# Designing a minibinder against fatty-acid oxidation protein subunit alpha

The target is fatty-acid oxidation protein subunit alpha from Bacteroidota, possibly a single domain of it.

Target sequence: MEKLTRYQDAVINFMRRYVAETSQEIYHDEVQRRVLIDRENNSFQLLSSGWRGNHYLFGPIFHFDLIDGKIWIQCNNTEREIVDELMADGVDRQDIVLGFVAPAARAFSGFAVA

Starting binder sequence: DNEQKMIDLTNQLRHKAVEFKILVTAFKKAVGNGDSKEKILKIAGLMILAAGEMISIIKQMIQVVKEDN

This is the structural model for those sequences.
């Protein structure tokens, strides 16, 4: 399997696994979680959207971009250890960028800076 | 609406808290390794910036609470 496809699958499988493992913890009448997959543009998101009572909720739970052979974690709005799960699925540590971390701080993350 | 604003702010705060934790770990490692004072102070400076951003986010959260009706 090509490295790009393998990394796309790792991200997609992580999000699907998260949804499956947390289905019992989320009880909202009209709030839905949707895995958005764009392999052509290398962009992947778990989107939460809908009404909870009188409150409209809309936003990403996760967002990933694959840029120059690396997985950029742009958003993690959970306590989930994404990097550990990706590495367990065969993603190299140096192919992960914590995109939500300020560039100057990335050098200290133990992951790639770009 | 204010609930969505609070969710967004909480998520921003979580992201910055992760960044701050990374910097704390780097600070402890740099001290333990006997790294240069210049490097250690650079990490501390980045910690100050991240902390300032967290304070700013918390102030916005307070404002959302005050506006909540």
């Amino acid at each position: 399997m090509e490295k790009l496809t393998r990394y796309q699958d790792a991200v997609i499988n992580f999000m699907r696994r998260y949804v499956a493992e947390t289905s019992q913890e989320i009880y909202h009448d009209e709030v839905q979680r949707r895995v958005l997959i764009d392999r052509e543009n290398n962009s992947f998101q778990l989107l939460s959207s809908g009404w909870r009572g009188n409150h409209y909720l809309f936003g990403p739970i996760f967002h990933f971009d694959l840029i120059d052979g690396k997985i950029w974690i742009q958003c993690n709005n959970t306590e989930r250890e994404i990097v550990d799960e990706l590495m367990a699925d065969g993603v190299d540590r140096q192919d992960i960028v914590l995109g939500f971390v300020a560039p100057a701080a990335r050098a200290f993350s133990g992951f790639a800076v770009a | 609406d204010n609930e969505q604003k609070m969710i967004d702010l909480t998520n921003q705060l979580r992201h910055k808290a992760v960044e701050f934790k990374i910097l704390v770990t780097a600070f402890k490692k740099a001290v333990g390794n006997g790294d240069s004072k210049e490097k250690i102070l650079k990490i501390a400076g980045l910690m100050i910036l991240a902390a300032g951003e967290m304070i700013s986010i918390i102030k916005q959260m307070i404002q959302v609470v005050k506006e909540d009706n």

All structures and binding changes described here are computed predictions, not measurements.

## The target's strands, loops and helix

Problem: Each step alters the parent, the best design so far, beginning with the starting binder. Are I7R and E19M likely to strengthen binding?

Solution: No, they are predicted to weaken it. In the binder's first helix, Arg7 rests against target Leu57 as isoleucine does, but brings a positive charge near target Arg52. Binder Met19 still touches target Val101, Ala102 and Ala105, yet lacks glutamate's hydrogen bond to the Ala102 backbone. Repulsion, the missing bond or both may be responsible.

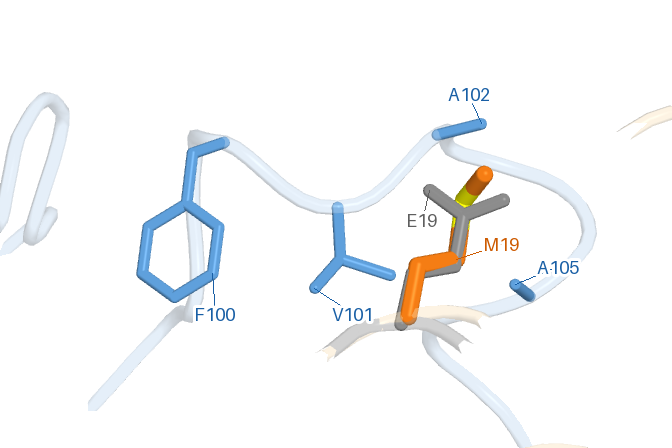
E19M beside target Phe100, Val101, Ala102 and Ala105, with the old side chain gray, the new one orange and target residues blue. These views use one predicted model apiece and draw its polar contacts as dashes; some don't hold up in repeat predictions, and the text doesn't count them.

Problem: Which label fits R14I with L46H: beneficial, detrimental or neutral?

Solution: Strongly detrimental, by prediction. The variant cannot be placed reliably on the target, so only the parent offers clues. There, binder Arg14 forms a salt bridge with target Glu79 and a hydrogen bond to the backbone of target Asn77, neither possible for an isoleucine side chain. Leu46, in the binder's second helix, lies against target Ala104 and Phe108, a nonpolar surface that may suit histidine less well.

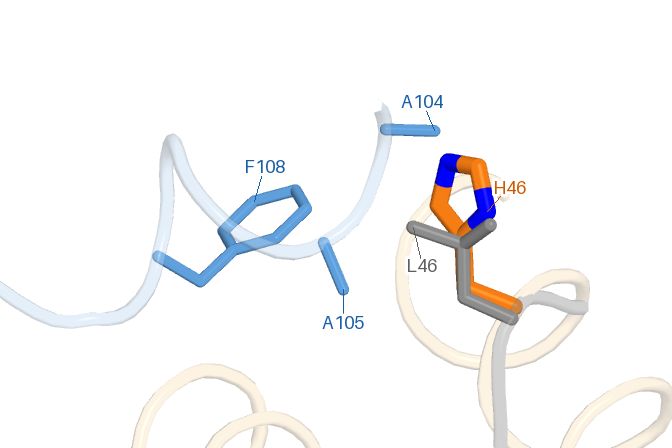
L46H beside target Ala104, Ala105 and Phe108.

Problem: Is I7Y with E19M an upgrade?

Solution: No, a predicted downgrade. Binder Tyr7 gives up isoleucine's contact with target Leu57 and only grazes target Pro60, Ile61 and Asn77. Binder Met19 again lacks the hydrogen bond to target Ala102. Two setbacks sharing E19M suggest that this bond matters, although position 7 changes both times.

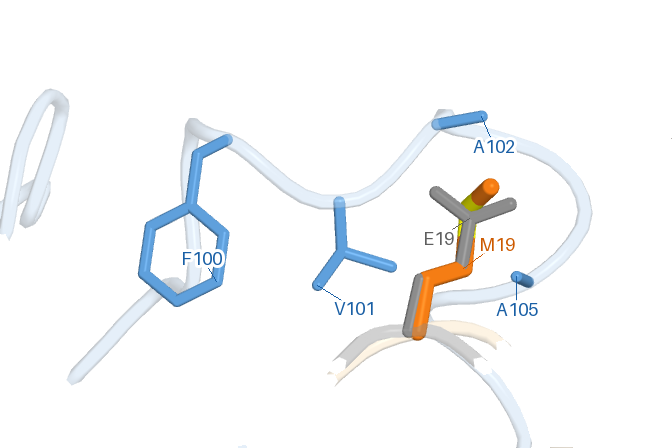
E19M near target Phe100, Val101, Ala102 and Ala105.

Problem: How does the variant with E3Q and L23Q fare against the parent?

Solution: It is predicted to fare far worse, and its bound arrangement is uncertain. In the parent's first helix, Glu3 makes a salt bridge with target Arg52, and Leu23 touches target Ala105. Glutamine removes the charge from one site and adds polarity to the other, so the pair plausibly disturbs two separate parts of the interface.

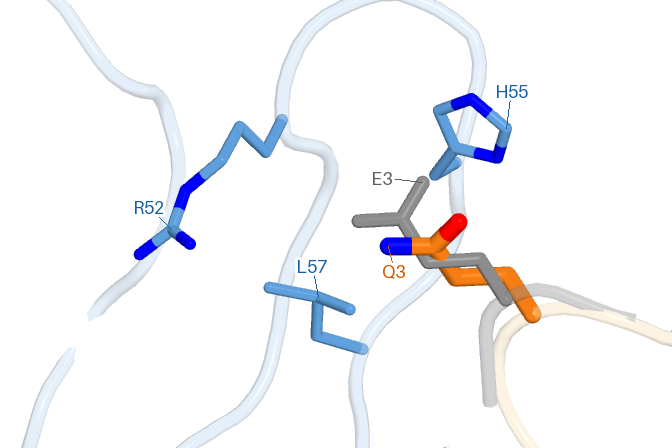
E3Q beside target Arg52, His55 and Leu57.

Problem: Is binding impaired by E3H and L46R?

Solution: Yes, predicted binding is impaired. Binder His3 keeps a hydrogen bond to target His55 but loses the salt bridge to target Arg52 and the contact with target Leu57. Binder Arg46 merely brushes target Ala104 and leaves target Phe108, as might be expected of a charged group on a nonpolar patch. Elsewhere, binder Leu23 reaches that phenylalanine, while binder Asp1 loses its bond to the backbone of target Tyr56.

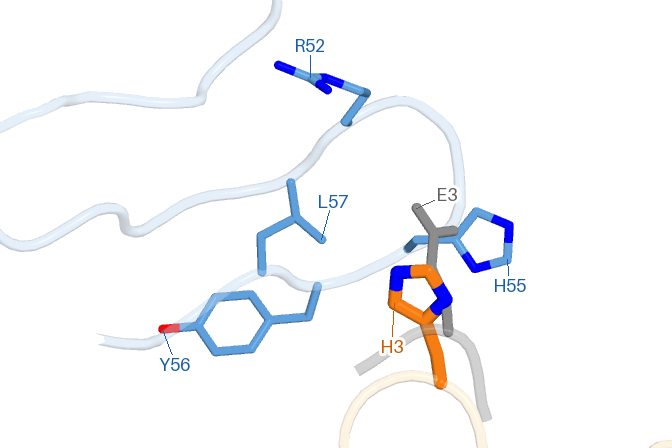
E3H beside target Arg52, His55, Tyr56 and Leu57.

## Around target Phe108 and beyond the contact surface

Problem: Do K42Y and I48A give a stronger binder than the parent, or a weaker one?

Solution: A stronger one, by prediction. Both positions lie in the binder's second helix. Lys42 has no stable partner, whereas Tyr42 settles against target Phe108, and position 48 makes no lasting contact in either form. Contact between two aromatic side chains is an appealing explanation, but a contribution from I48A cannot be excluded. Both substitutions carry forward into the new parent.

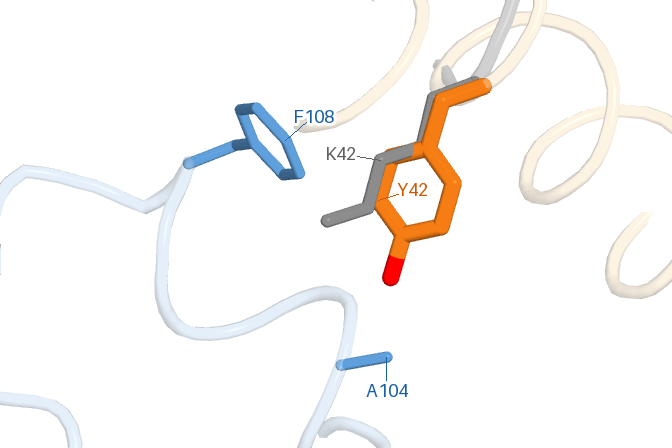
K42Y beside target Ala104 and Phe108.

Problem: Are F20Y and K28L likely to strengthen binding?

Solution: No, the predicted effect is about neutral. Neither position in the binder's first helix engages the target steadily, before or after, which fits the result. Binder Asp1 loses its hold on target His55, and binder Arg14 its close packing with target Glu79, at no evident net cost. The parent stays.

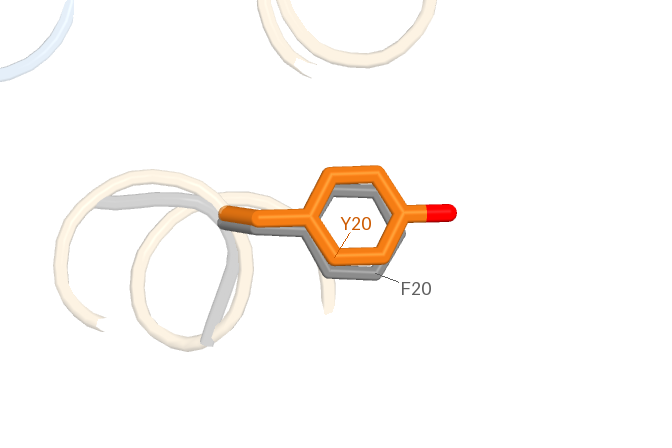
F20Y, with no target residue near enough to draw.

Problem: Would you call F27Y with M61L beneficial, detrimental or neutral?

Solution: Neutral, as modelled. These conservative substitutions, one in each binder helix, involve no persistent target contact, old or new. Binder Asp1 again lets go of target His55, suggesting that this particular contact is dispensable. Neither substitution is kept.

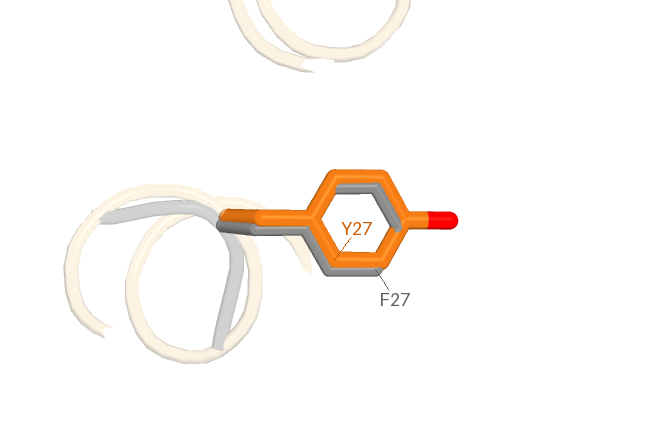
F27Y, with no target residue close enough to show.

Problem: Is I22P with Y42V an upgrade?

Solution: No, a large predicted downgrade. Binder Pro22 retains isoleucine's contacts with target Phe108 and Ser109, but proline lacks a backbone amide hydrogen and may distort the first helix. Binder Val42 loses tyrosine's contact with target Phe108. Binder Leu23 now touches that ring, while binder Ile7 parts from target Leu57. Helix strain and lost aromatic contact could both contribute.

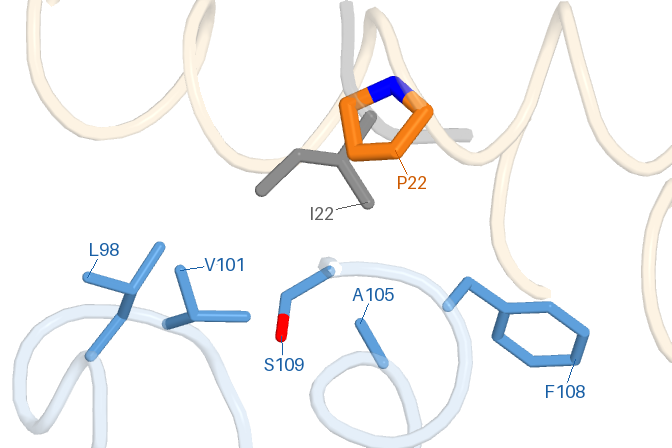
I22P among target Leu98, Val101, Ala105, Phe108 and Ser109.

Problem: How does the variant with F20Y and L49P compare with the parent?

Solution: It is predicted to fare better. Neither binder position has a steady target contact before or after, and binder Arg14 loses its packing against target Glu79 while keeping the salt bridge. The contacts do not explain the gain. F20Y also belongs to an earlier neutral pair, which hints at a role for L49P in the second helix, but neither is tested alone. Both carry forward into the new parent.

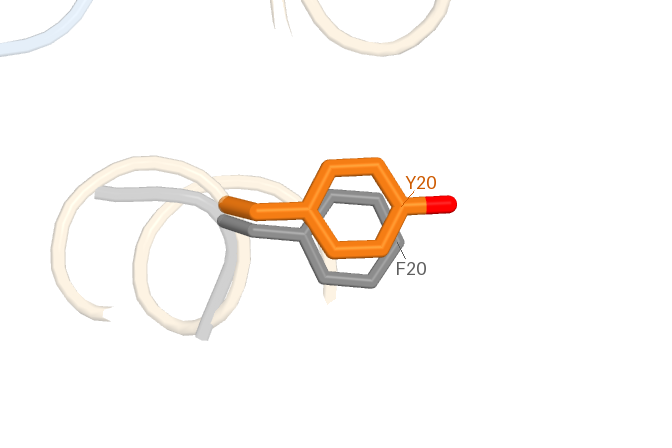
F20Y, with no target residue within drawing distance.

## The target's polar surface and Phe100

Problem: Do E3K and R14Y impair binding?

Solution: Yes, severely, according to the prediction. Binder Lys3 still touches target His55 but loses the hydrogen bond to it and the salt bridge with target Arg52. Binder Tyr14 only skims target Asn76, Thr78 and Glu79, where arginine lies along the loop and pairs with the glutamate. Binder Leu46 also slips from target Phe108. Removing both salt bridges is a likely cause.

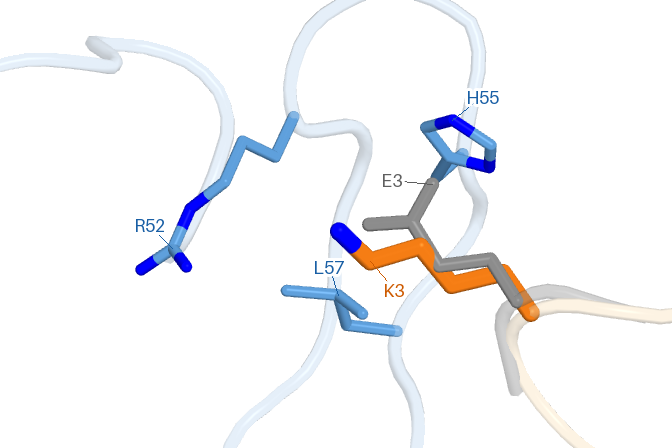
E3K beside target Arg52, His55 and Leu57.

Problem: Which better describes the variant with V18L and L46W: stronger than the parent, or weaker?

Solution: Much weaker in predicted binding. Leu18, in the binder's first helix, meets target Phe100 as valine does. Binder Trp46 keeps target Ala104 but loses target Phe108, which binder Leu23 picks up, and binder Arg14 comes away from target Asn77. Both new side chains are larger and still hydrophobic, so the trouble may be one of fit.

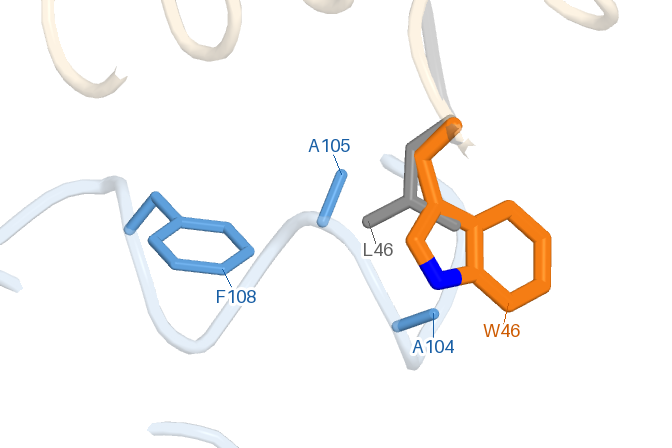
L46W beside target Ala104, Ala105 and Phe108.

Problem: Should we expect Q4F and V18Y to strengthen binding?

Solution: No, they are predicted to weaken it greatly. Binder Gln4 lies against target Leu57 and hydrogen-bonds to the backbone of target Phe58. A phenyl ring cannot make that bond, and binder Phe4 scarcely reaches the strand. Binder Tyr18 stays on target Phe100, though it may crowd the site, and binder Asp1 loses its hydrogen bond to target His55.

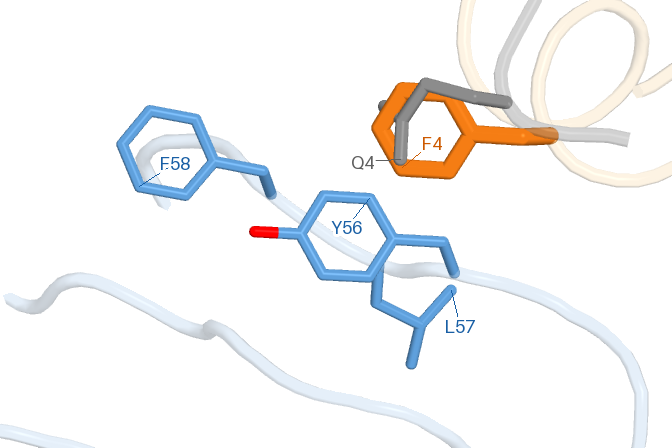
Q4F beside target Tyr56, Leu57 and Phe58.

Problem: Is the pair N11L and V18I beneficial, detrimental or neutral?

Solution: Strongly detrimental, as computed. Binder Leu11 keeps asparagine's contact with target Asn77 and adds target Cys75, while binder Ile18 remains on target Phe100. Binder Arg14 even gains hydrogen bonds to the backbone of target Asn76 and Thr78, plus packing against target Glu79. These contacts leave the loss unexplained. Every replacement of binder Val18 accompanies a large drop, which suggests limited room, though each comes with a second substitution.

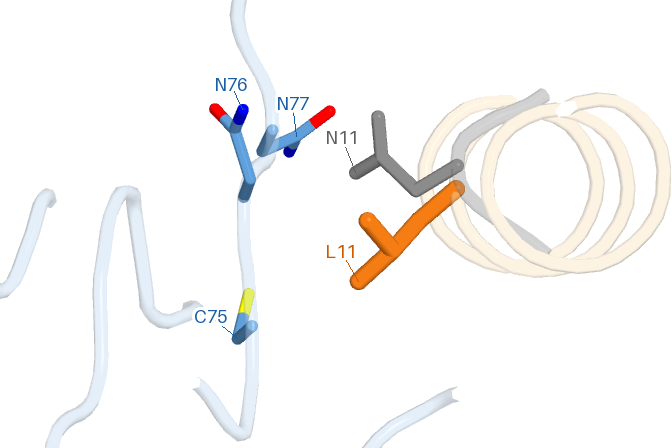
N11L beside target Cys75, Asn76 and Asn77.

Problem: Do D1M and H15F make an upgrade?

Solution: No, a steep predicted downgrade. At the binder's tip, Met1 loses aspartate's hydrogen bonds to target His55 and the backbone of target Tyr56. In the first helix, binder Phe15 touches target Cys75, Asn76 and Phe100 but cannot reproduce histidine's bond to the Asn76 backbone. Binder Arg14 also loses its packing on target Asn77 and Thr78. Nonpolar contact seems a poor exchange for these hydrogen bonds.

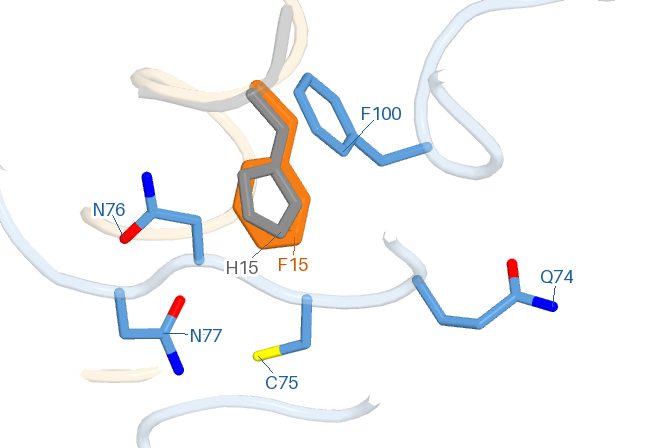
H15F among target Gln74, Cys75, Asn76, Asn77 and Phe100.

## The target's Ala102 loop and adjoining helix

Problem: How does the variant with E19R and Y42A fare relative to the parent?

Solution: Far worse, in the prediction. Binder Arg19 still touches target Val101 and Ala105 but loses target Ala102, including the backbone hydrogen bond. Glutamate can accept a bond from a backbone amide, whereas arginine's side chain is a donor. Binder Ala42 falls short of target Phe108, although binder Leu23 gains contact with it. Either loss could matter.

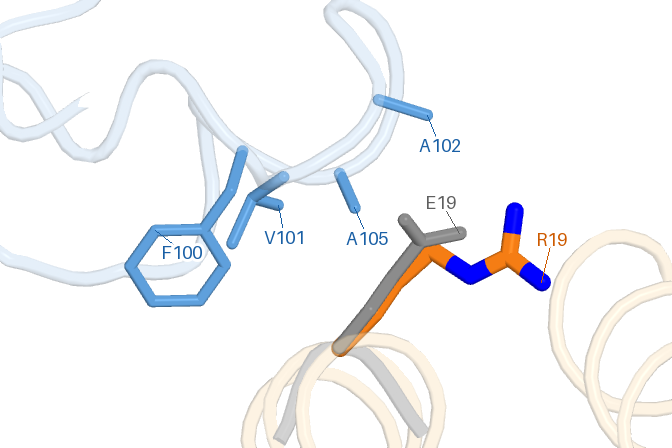
E19R beside target Phe100, Val101, Ala102 and Ala105.

Problem: Is binding impaired by E19Y and L23F?

Solution: Yes, predicted binding is badly impaired, and no dependable bound structure emerges. In the parent, Glu19 bonds to the backbone of target Ala102, and both it and Leu23 touch target Ala105. Two aromatic rings one helical turn apart may overcrowd this spot, besides removing the carboxylate.

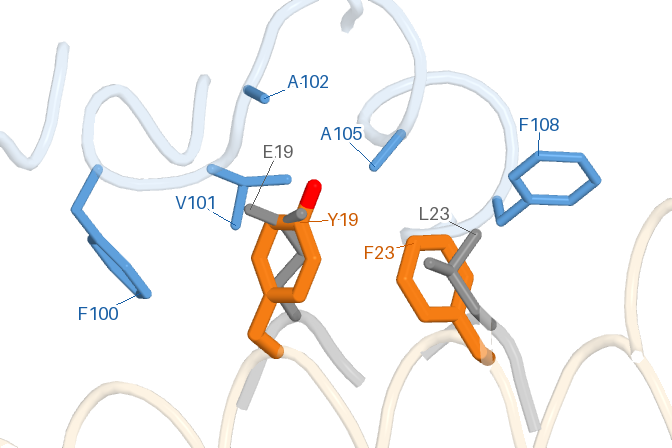
E19Y and L23F beside target Phe100, Val101, Ala102, Ala105 and Phe108.

## The whole interface

The best design carries F20Y, K42Y, I48A and L49P. Its predicted binding is far better than that of the starting binder, and its interface is modelled with confidence.

Final binder sequence: DNEQKMIDLTNQLRHKAVEYKILVTAFKKAVGNGDSKEKILYIAGLMAPAAGEMISIIKQMIQVVKEDN

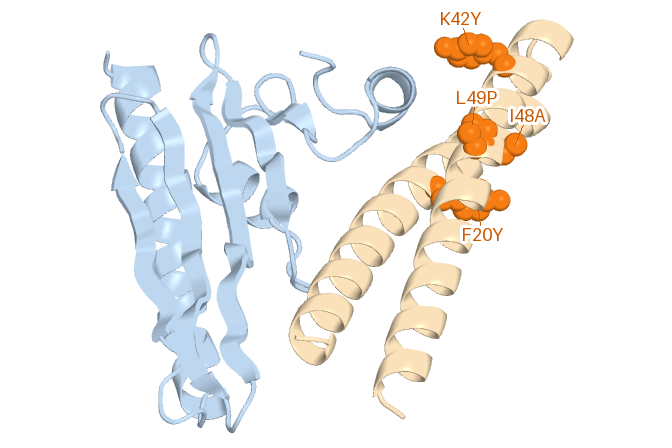
The final complex, with the target pale blue, the binder pale orange and side chains that differ from the start as orange spheres.

What does this target want from a binder? Because substitutions come in pairs, preferences at single positions remain inferences. Along the target's strands and loops, the predictions favor matched charges: binder Glu3 opposite target Arg52, and binder Arg14 opposite target Glu79. They also favor side chains that hydrogen-bond to the target's backbone, with binder Asp1, Gln4, His15 and Glu19 reaching target Tyr56, Phe58, Asn76 and Ala102, respectively. Binder Asn11 supplies a small polar neighbor for target Asn77.

On the nonpolar surface, the predictions favor a compact binder Val18 against target Phe100. The target helix bearing Ala104, Ala105 and Phe108 is best covered by the binder's aliphatic Ile22, Leu23, Ala26, Ile43 and Leu46, joined by its aromatic Tyr42.

The predictions disfavor removing the salt bridges, giving up the backbone hydrogen bonds, enlarging binder Val18, and placing polar or bulky groups at binder positions 23 and 46. Proline appears to depend on location: it accompanies a large loss at binder position 22, within the interface, and a gain at position 49, outside it.